Engineer: The target is the copper chaperone CopZ from an Armatimonadota bacterium: MVNRGYLYLYDTLYSFLRRKTMYIRLNAPDIVCNSCANAITNALSKLDGVQRVAVDIATKMVDVHFDEGKVTVQAILQRLDDAGFPATVDS

The starting design is a 90-residue minibinder: PSEEERREQIKLILEAMRKILEMEGYSEREIERKTKFAAKALERRDPELLEELRRIFLEIRRRALFEGHRRYIDMIIKLLRGLIEAERAR

Structure prediction before any mutation:
Amino acid sequence: MVNRGYLYLYDTLYSFLRRKTMYIRLNAPDIVCNSCANAITNALSKLDGVQRVAVDIATKMVDVHFDEGKVTVQAILQRLDDAGFPATVDS
Amino acid sequence: PSEEERREQIKLILEAMRKILEMEGYSEREIERKTKFAAKALERRDPELLEELRRIFLEIRRRALFEGHRRYIDMIIKLLRGLIEAERAR
């Protein structure tokens, strides 16, 4: 039997499931190798709200799935810049 | 909690588990196996099955790449510990 002290955890899971997953594609022209791709993935994985990262070395593109309620595009861009891979949103 | 509340809580855990596993790149076969076991453990409220489920979530946590997913996994593990303690107190 779960006591009332756990209700906030169930509410938090409910919110996680209801919030929309957003997708953006970023161009990071300084990507050159697997080491860069790993650094980008590890850097973004530390941001609460980032849910998937895919890096295409050949095209220098970074695909990011994220929770809009937890992280902003600006924060993602800032994190990449801090990691040495300044990026722009691809249209 | 009422049986309807309990059923909703189980559904939340299972849906969160599936979402995390999908985003962490698990195969559909592995997701299906893990969620099927989780459903059994949660529906039966068997302390031994719930302990095994807790160990499964610890493994998912250890493999997880994304900090946000580890946070949700920790919440689920806490819920499982509470369920196990409740069943052992009966």
């Amino acid at each position: 039997m779960v006591n009332r002290g756990y209700l906030y955890l169930y509410d938090t899971l409910y919110s996680f499931l209801r919030r929309k997953t957003m997708y953006i594609r970023l161009n990071a022209p300084d990507i050159v190798c697997n080491s860069c791709a790993n650094a980008i993935t590890n850097a973004l994985s530390k941001l609460d709200g980032v849910q998937r990262v895919a890096v295409d070395i050949a095209t220098k593109m970074v695909d990011v799935h994220f929770d809009e309620g937890k992280v902003t595009v600006q924060a993602i861009l800032q994190r990449l810049d801090d990691a040495g891979f300044p990026a722009t949103v691809d249209s | 909690p009422s049986e309807e509340e309990r059923r909703e809580q189980i559904k939340l855990i299972l849906e969160a588990m599936r979402k995390i596993l999908e985003m962490e790149g698990y195969s559909e076969r592995e997701i299906e196996r893990k969620t099927k076991f989780a459903a059994k453990a949660l529906e039966r409220r068997d302390p031994e099955l719930l302990e095994e489920l807790r160990r499964i979530f610890l493994e998912i946590r250890r493999r997880a790449l994304f900090e946000g997913h580890r946070r949700y996994i920790d919440m689920i593990i806490k819920l499982l510990r509470g369920l196990i303690e409740a069943e052992r107190a009966r």

How does it sit on the target?

Analyst: The structures and binding effects here are all computed estimates, and would need confirming by experiment. The binder mainly uses helices 1 and 4. On helix 1, Q9, L12 and I13 meet target Y10, while A16, K19 and I20 gather around target F16. On helix 4, M75, I76, K78 and L79 cover a helical face formed by target Y6, L9, Y10, T12 and L13. In the loop before helix 4, binder F66 lies against target S45, V50, Q51, R52 and V53.

Engineer: The first candidate carries M23Q, L65I and F66L. Besides F66, that replaces M23, which touches target Q51, and L65, which rests on target S45. Is complex formation predicted to be favoured or disfavoured?

Analyst: Strongly disfavoured, with no reliable binding arrangement. Losing the broad contact of the F66 ring is a plausible cause, but the mutations cannot be separated. The starting design remains the current lead.

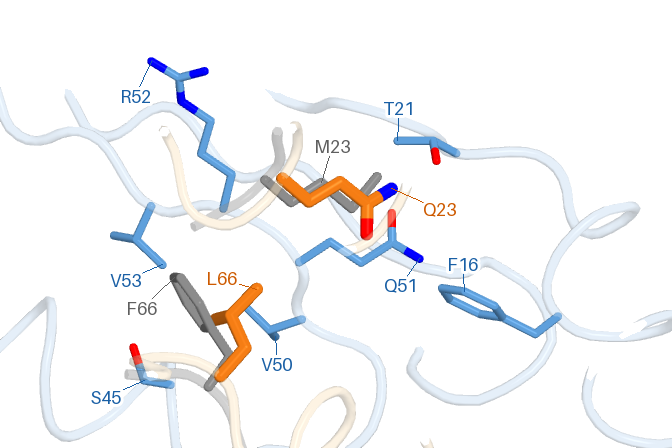
F66L and M23Q near target F16, S45 and V50 to V53, with old side chains in gray, new ones in orange and target residues in blue. Only one of the repeated predictions is pictured each time, with dashes for its possible hydrogen bonds; only those that persist from model to model count as bonds in the text.

Engineer: Next come F66N, G68A and I76F. On helix 4, G68 only grazes target D48, and I76 contacts target L13. Should we expect tighter or looser binding?

Analyst: Much looser, and the binder cannot be placed with confidence. A small polar asparagine may be a poor substitute for phenylalanine, though added bulk at 68 or 76 could also interfere.

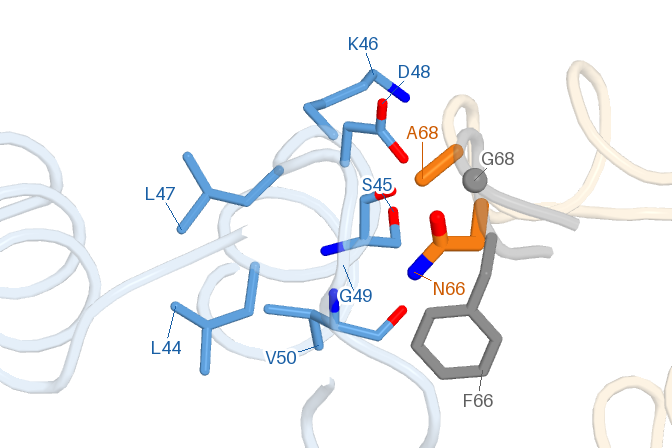
F66N and G68A laid onto the earlier design's pose, beside target L44 to V50.

Engineer: A86, late in helix 4, has marginal contact with target M1. How does A86Y stack up against the current lead?

Analyst: Behind it in predicted binding. The tyrosine still only brushes target M1, so the contacts do not explain the loss.

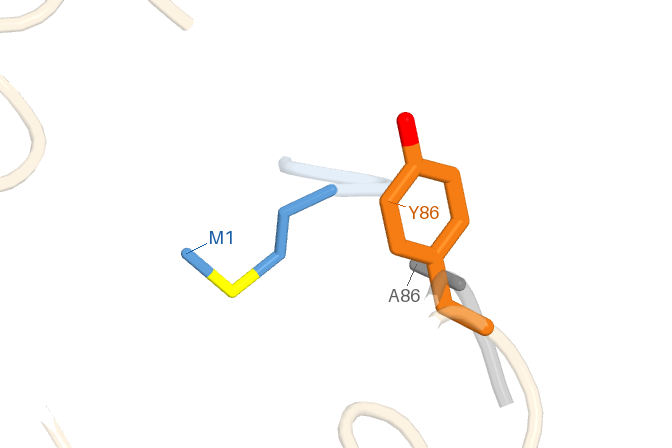
A86Y beside target M1.

Engineer: Would L65W, replacing the loop leucine against target S45, likely compromise the binder's hold?

Analyst: Yes, the prediction is a severe loss. Tryptophan reaches target T41 and N42 and makes a backbone hydrogen bond to target S45. Its large, rigid ring may fit this polar patch poorly despite the added contacts.

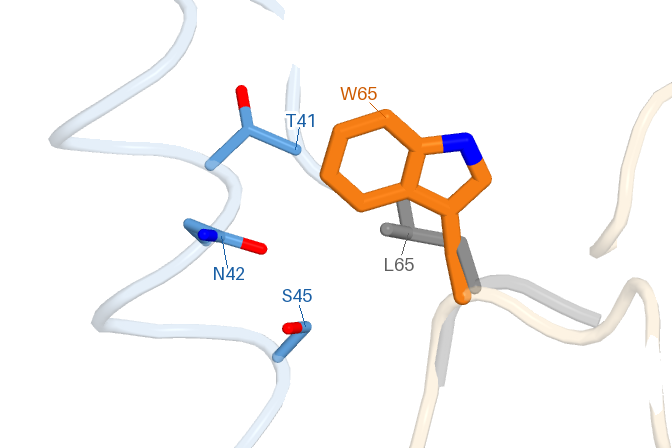
L65W with target T41, N42 and S45.

Engineer: M23 lies on helix 1 against target Q51. In the computational model, does M23E tighten or loosen the complex?

Analyst: It loosens the modelled complex. Glutamate still meets target Q51, but binder K19 loses its hydrogen bond to the backbone of target F16. A charge in place of methionine may unsettle this part of the interface.

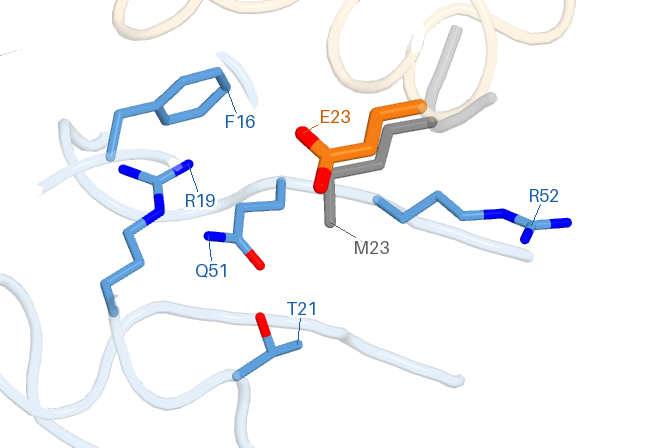
M23E among target F16, R19, T21, Q51 and R52.

Engineer: Now L12F, I20M and L79I. L12 touches target Y10 and Y14, I20 touches target F16, and L79 touches target Y6, L9 and Y10. Do they favour or disfavour the complex?

Analyst: They heavily disfavour it in the prediction, and the binder shifts. F12 meets target Y10 and L17, M20 stays on target F16, and I79 meets target G5, Y8 and L9. Binder I13 and A16 pick up target L13, but A16 leaves target F16, the K19 hydrogen bond goes, and F66 loses target V53. Reshaping these hydrophobic side chains together probably spoils the fit between the helices.

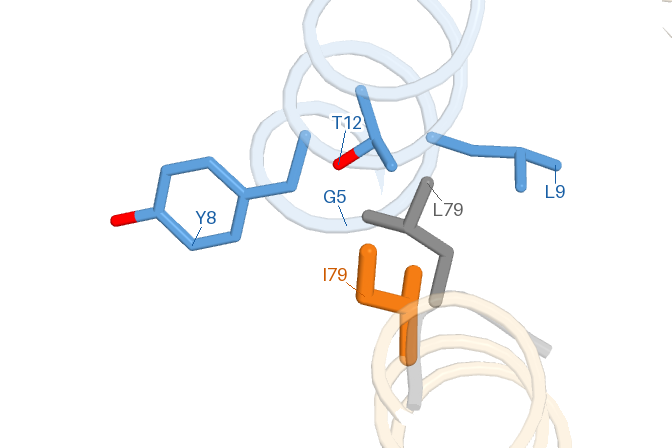
L79I with target G5, Y8, L9 and T12, the old binder laid onto the new pose.

Engineer: E15 rests on target L17, I76 on target L13, and G82 on helix 4 just reaches target Y6. Tighter or looser after E15D, I76M and G82R?

Analyst: Looser, as computed. D15 keeps target L17 and R82 lies against target Y6, but M76 leaves target L13 and only skims target L9. Binder K78 loses target L9, while Y72 gains target T12. Poorer hydrophobic packing along helix 4 may outweigh the gains.

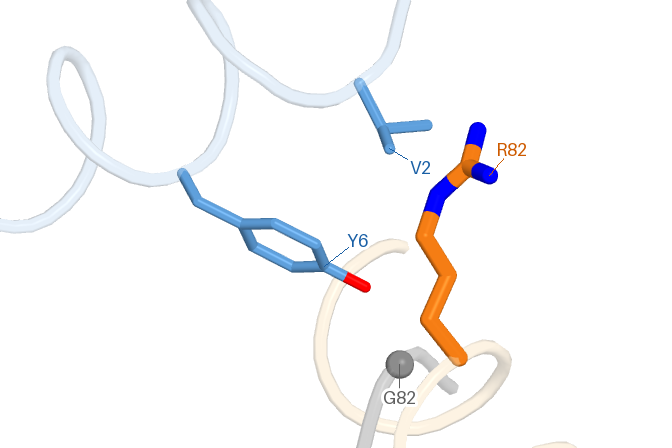
G82R near target V2 and Y6.

Engineer: K19 touches target F16 and L17 and hydrogen-bonds to the former's backbone. K78 and L79 both touch target Y6 and L9, with L79 also on target Y10. How does a candidate with K19E, K78L and L79I compare with the current lead?

Analyst: Ahead of it in predicted binding, so all three mutations carry forward. E19 keeps contact with target F16 and forms a salt bridge with target R19. L78 sits on target L9, I79 on target L9 and Y10, and M23 gains target F16. An acid facing arginine and a leucine facing leucine both make chemical sense, though neither can take the credit alone.

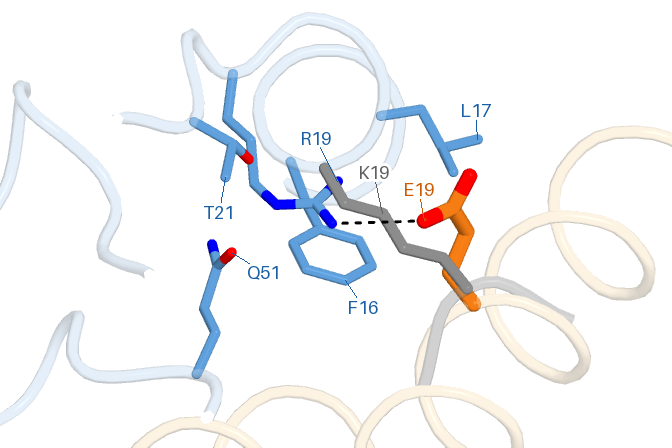
K19E among target F16, L17, R19, T21 and Q51.

Engineer: In that new lead, A16 touches target F16, M23 touches target F16, R19 and Q51, and L78 touches target L9. Would A16Q, M23F and L78D likely compromise the hold?

Analyst: Yes, a large loss is predicted, with no dependable placement. Larger residues at 16 and 23 could crowd target F16, and aspartate would put a charge against target L9.

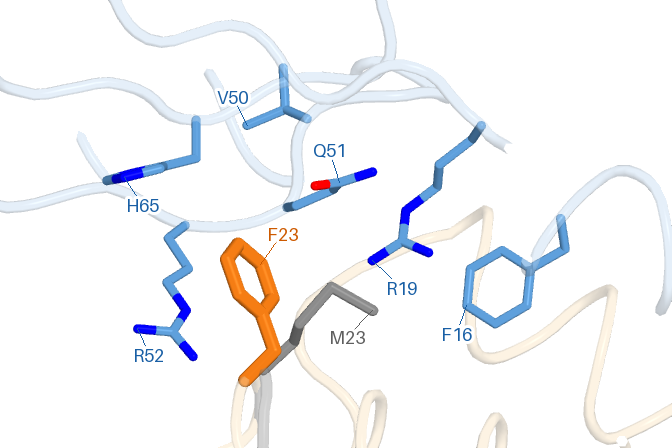
M23F laid onto the earlier design's pose, near target F16, R19, Q51 and R52.

Engineer: E22 on helix 1 makes only glancing contact with target R52. Does E22D tighten or loosen the modelled complex?

Analyst: It tightens the modelled complex, and the mutation joins the current lead. D22 forms a salt bridge and a backbone hydrogen bond with target R52, on a strand. Since the charge is unchanged, the shorter side chain probably positions it better.

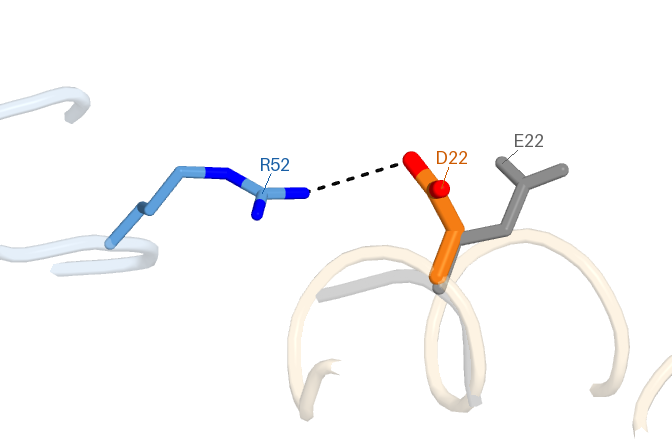
E22D beside target R52.

Engineer: Back at L65, against target S45, is complex formation favoured or disfavoured by L65M?

Analyst: Neither; predicted binding is about the same, and leucine stays. Methionine keeps target S45, adds a backbone hydrogen bond to it and reaches target T41. A flexible chain seems to be accommodated more easily than tryptophan, without bringing a benefit.

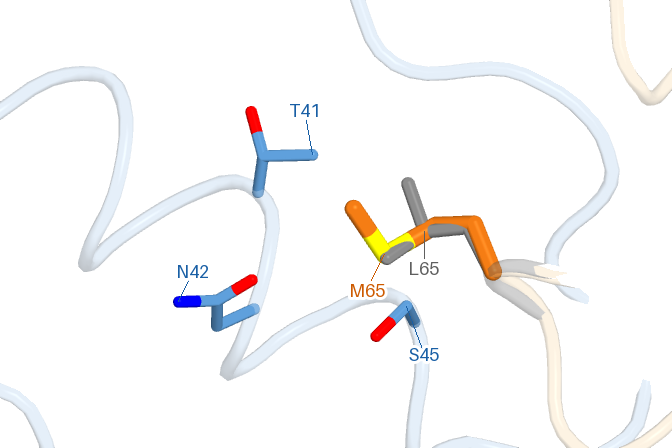
L65M with target T41, N42 and S45.

Engineer: A16 sits against target F16. Tighter or looser binding after A16Q alone?

Analyst: Far looser in the prediction, with no trustworthy bound structure. Alanine probably allows a close approach that glutamine blocks. This mutation could by itself account for the earlier loss in combination with M23F and L78D.

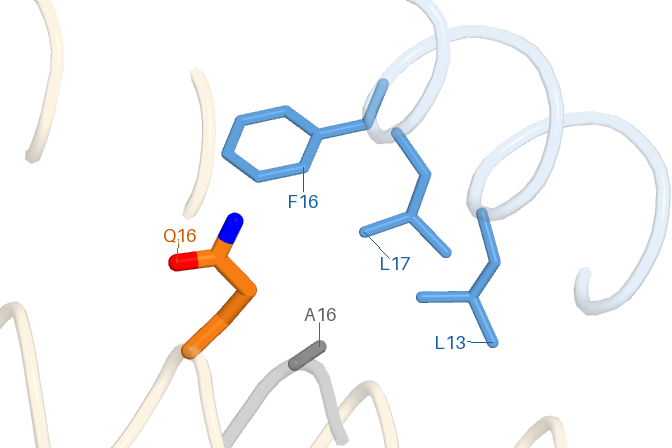
A16Q near target L13, F16 and L17.

Engineer: L65 touches target S45, F66 spans target S45 and V50 to V53, and E67 shares a backbone-to-backbone hydrogen bond with target S45. Where do L65A, F66A and E67L leave a candidate against the current lead?

Analyst: Far behind on computed binding, and its position is uncertain. The alanines remove most of the loop's contact surface, which is a likely cause, although E67L may contribute.

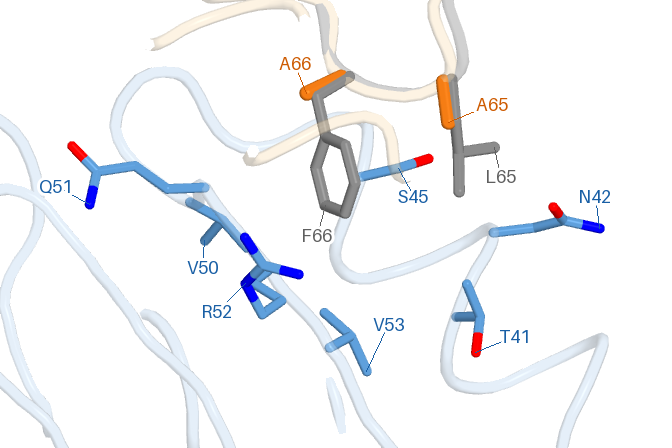
F66A and L65A laid onto the earlier design's pose, with target T41, N42, S45 and V50 to V53.

Engineer: E15 contacts target L17, E67 has that backbone bond, and L78 contacts target L9. Would E15V, E67M and L78Q likely weaken the hold?

Analyst: Yes, it is expected to weaken. Each position keeps its partner, M67 adds target K46, and Y72 gains target L13. However, binder A16 and E19 both lose target F16, and binder R71 comes near the like charge of target K70. Those changes, or a polar glutamine against target L9, may be responsible.

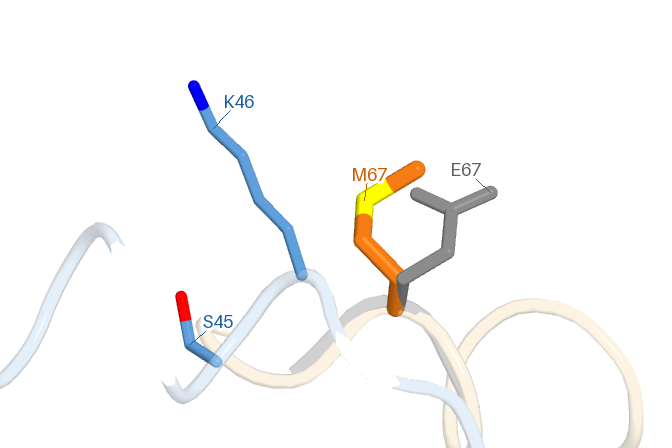
E67M beside target S45 and K46.

Engineer: Q9 lies on target Y10, A16 on target F16 and L65 on target S45. In the model, do Q9M, A16H and L65T tighten or loosen the complex?

Analyst: The modelled complex loosens greatly, and no convincing arrangement emerges. Histidine at 16 fits the crowding explanation for A16Q, though it is not isolated here.

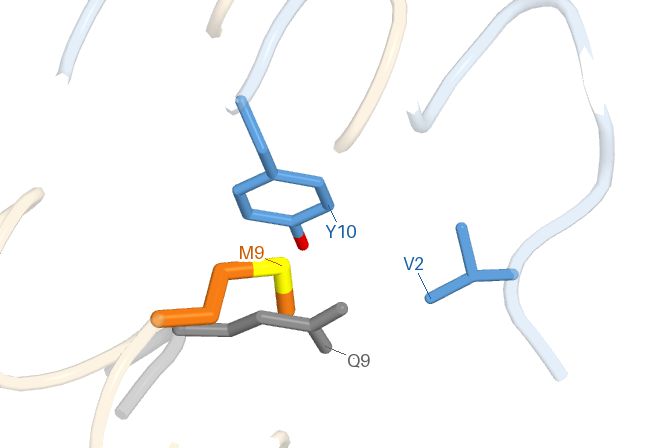
Q9M laid onto the earlier design's pose, near target V2 and Y10.

Engineer: P1, at the binder's tip, touches target M1 and V2. F66 and E67 still meet target S45, with F66 extending to the strand. Is the complex favoured or disfavoured by P1A, F66L and E67K?

Analyst: Sharply disfavoured by the prediction, which offers no secure placement. Leucine may not cover the surface that the flat ring does, and lysine at 67 could repel target K46.

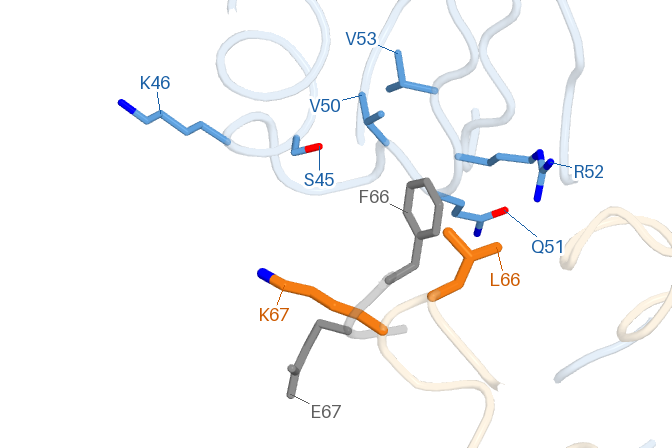
F66L and E67K with target S45, K46 and V50 to V53.

Engineer: D22 bridges to target R52, M23 touches target F16 and Q51, and G82 grazes target Y6. Tighter or looser after D22Y, M23H and G82M?

Analyst: Much looser, as modelled. Y22 hardly reaches target R52, losing both the salt bridge and the hydrogen bond. H23 keeps target Q51 but loses target F16. M82 settles against target Y6, which apparently cannot compensate.

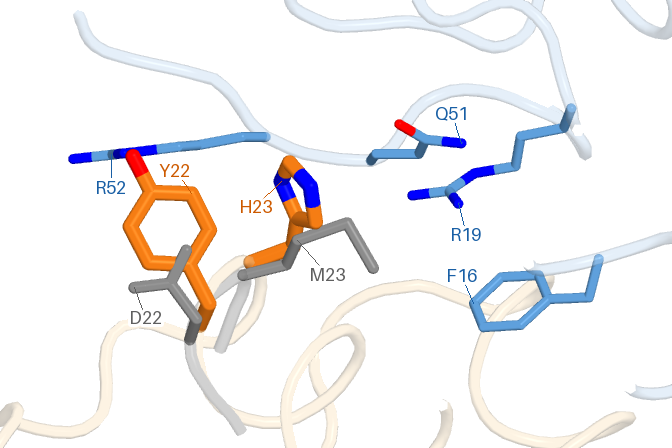
M23H and D22Y among target F16, R19, Q51 and R52.

Engineer: With P1 on target M1 and V2, E67 bonded to target S45 and G82 close to target Y6, how does a candidate with P1L, E67Q and G82W stack up?

Analyst: Behind the current lead in predicted binding. L1 has no consistent target contact, Q67 keeps the backbone bond and adds target K46, and W82 covers target G5, Y6 and L9. As in the E67M candidate, binder Y72 gains target L13 and R71 approaches target K70. Removing an acid among these positive charges may carry a cost, as may losing the proline contacts.

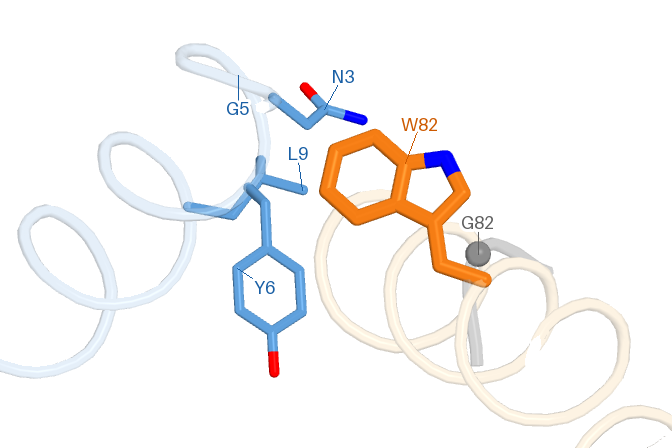
G82W near target N3, G5, Y6 and L9.

Engineer: Which design is best overall?

Analyst: The one carrying K19E, E22D, K78L and L79I, which has a confidently modelled interface and is predicted to bind better than the start: PSEEERREQIKLILEAMREILDMEGYSEREIERKTKFAAKALERRDPELLEELRRIFLEIRRRALFEGHRRYIDMIILILRGLIEAERAR

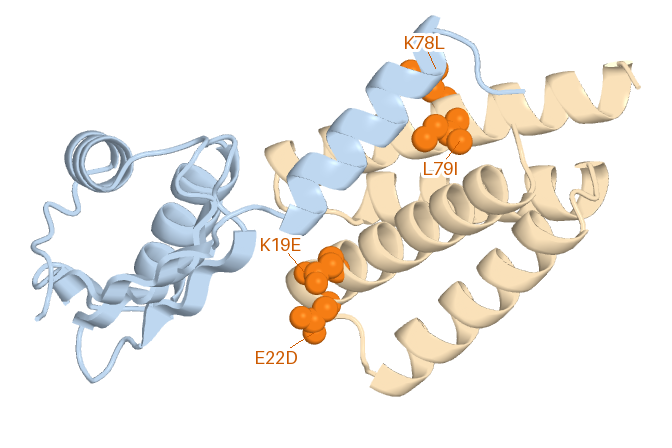
The whole final complex, with the target in pale blue, the binder in pale orange and side chains that differ from the start as orange spheres.

Engineer: What does this target want from a binder?

Analyst: The predictions favour close hydrophobic packing on target L9, Y10, L13 and F16, supplied by binder L12, I13, A16, I20, M23, Y72, M75, I76, L78 and I79. Position 16 appears to need a small side chain, and 23 does better with methionine than glutamate. Beside that surface, they favour acids facing arginines: binder E19 for target R19 and binder D22 for target R52. Only E22D shows its benefit alone, since the mutations at 19, 78 and 79 help as a group.

Around the loop, the predictions favour leucine or methionine at 65, phenylalanine at 66 and glutamate at 67. Every candidate lacking F66 loses a reliable placement, although neither 66 nor 67 is ever changed alone. The things to avoid are bulk at 16, tryptophan at 65, tyrosine at 86 and probably polar residues at 78. Larger residues at 82 add contact, but appear only in candidates with weaker predicted binding. Close fit and well-placed charge seem to matter more here than extra contact.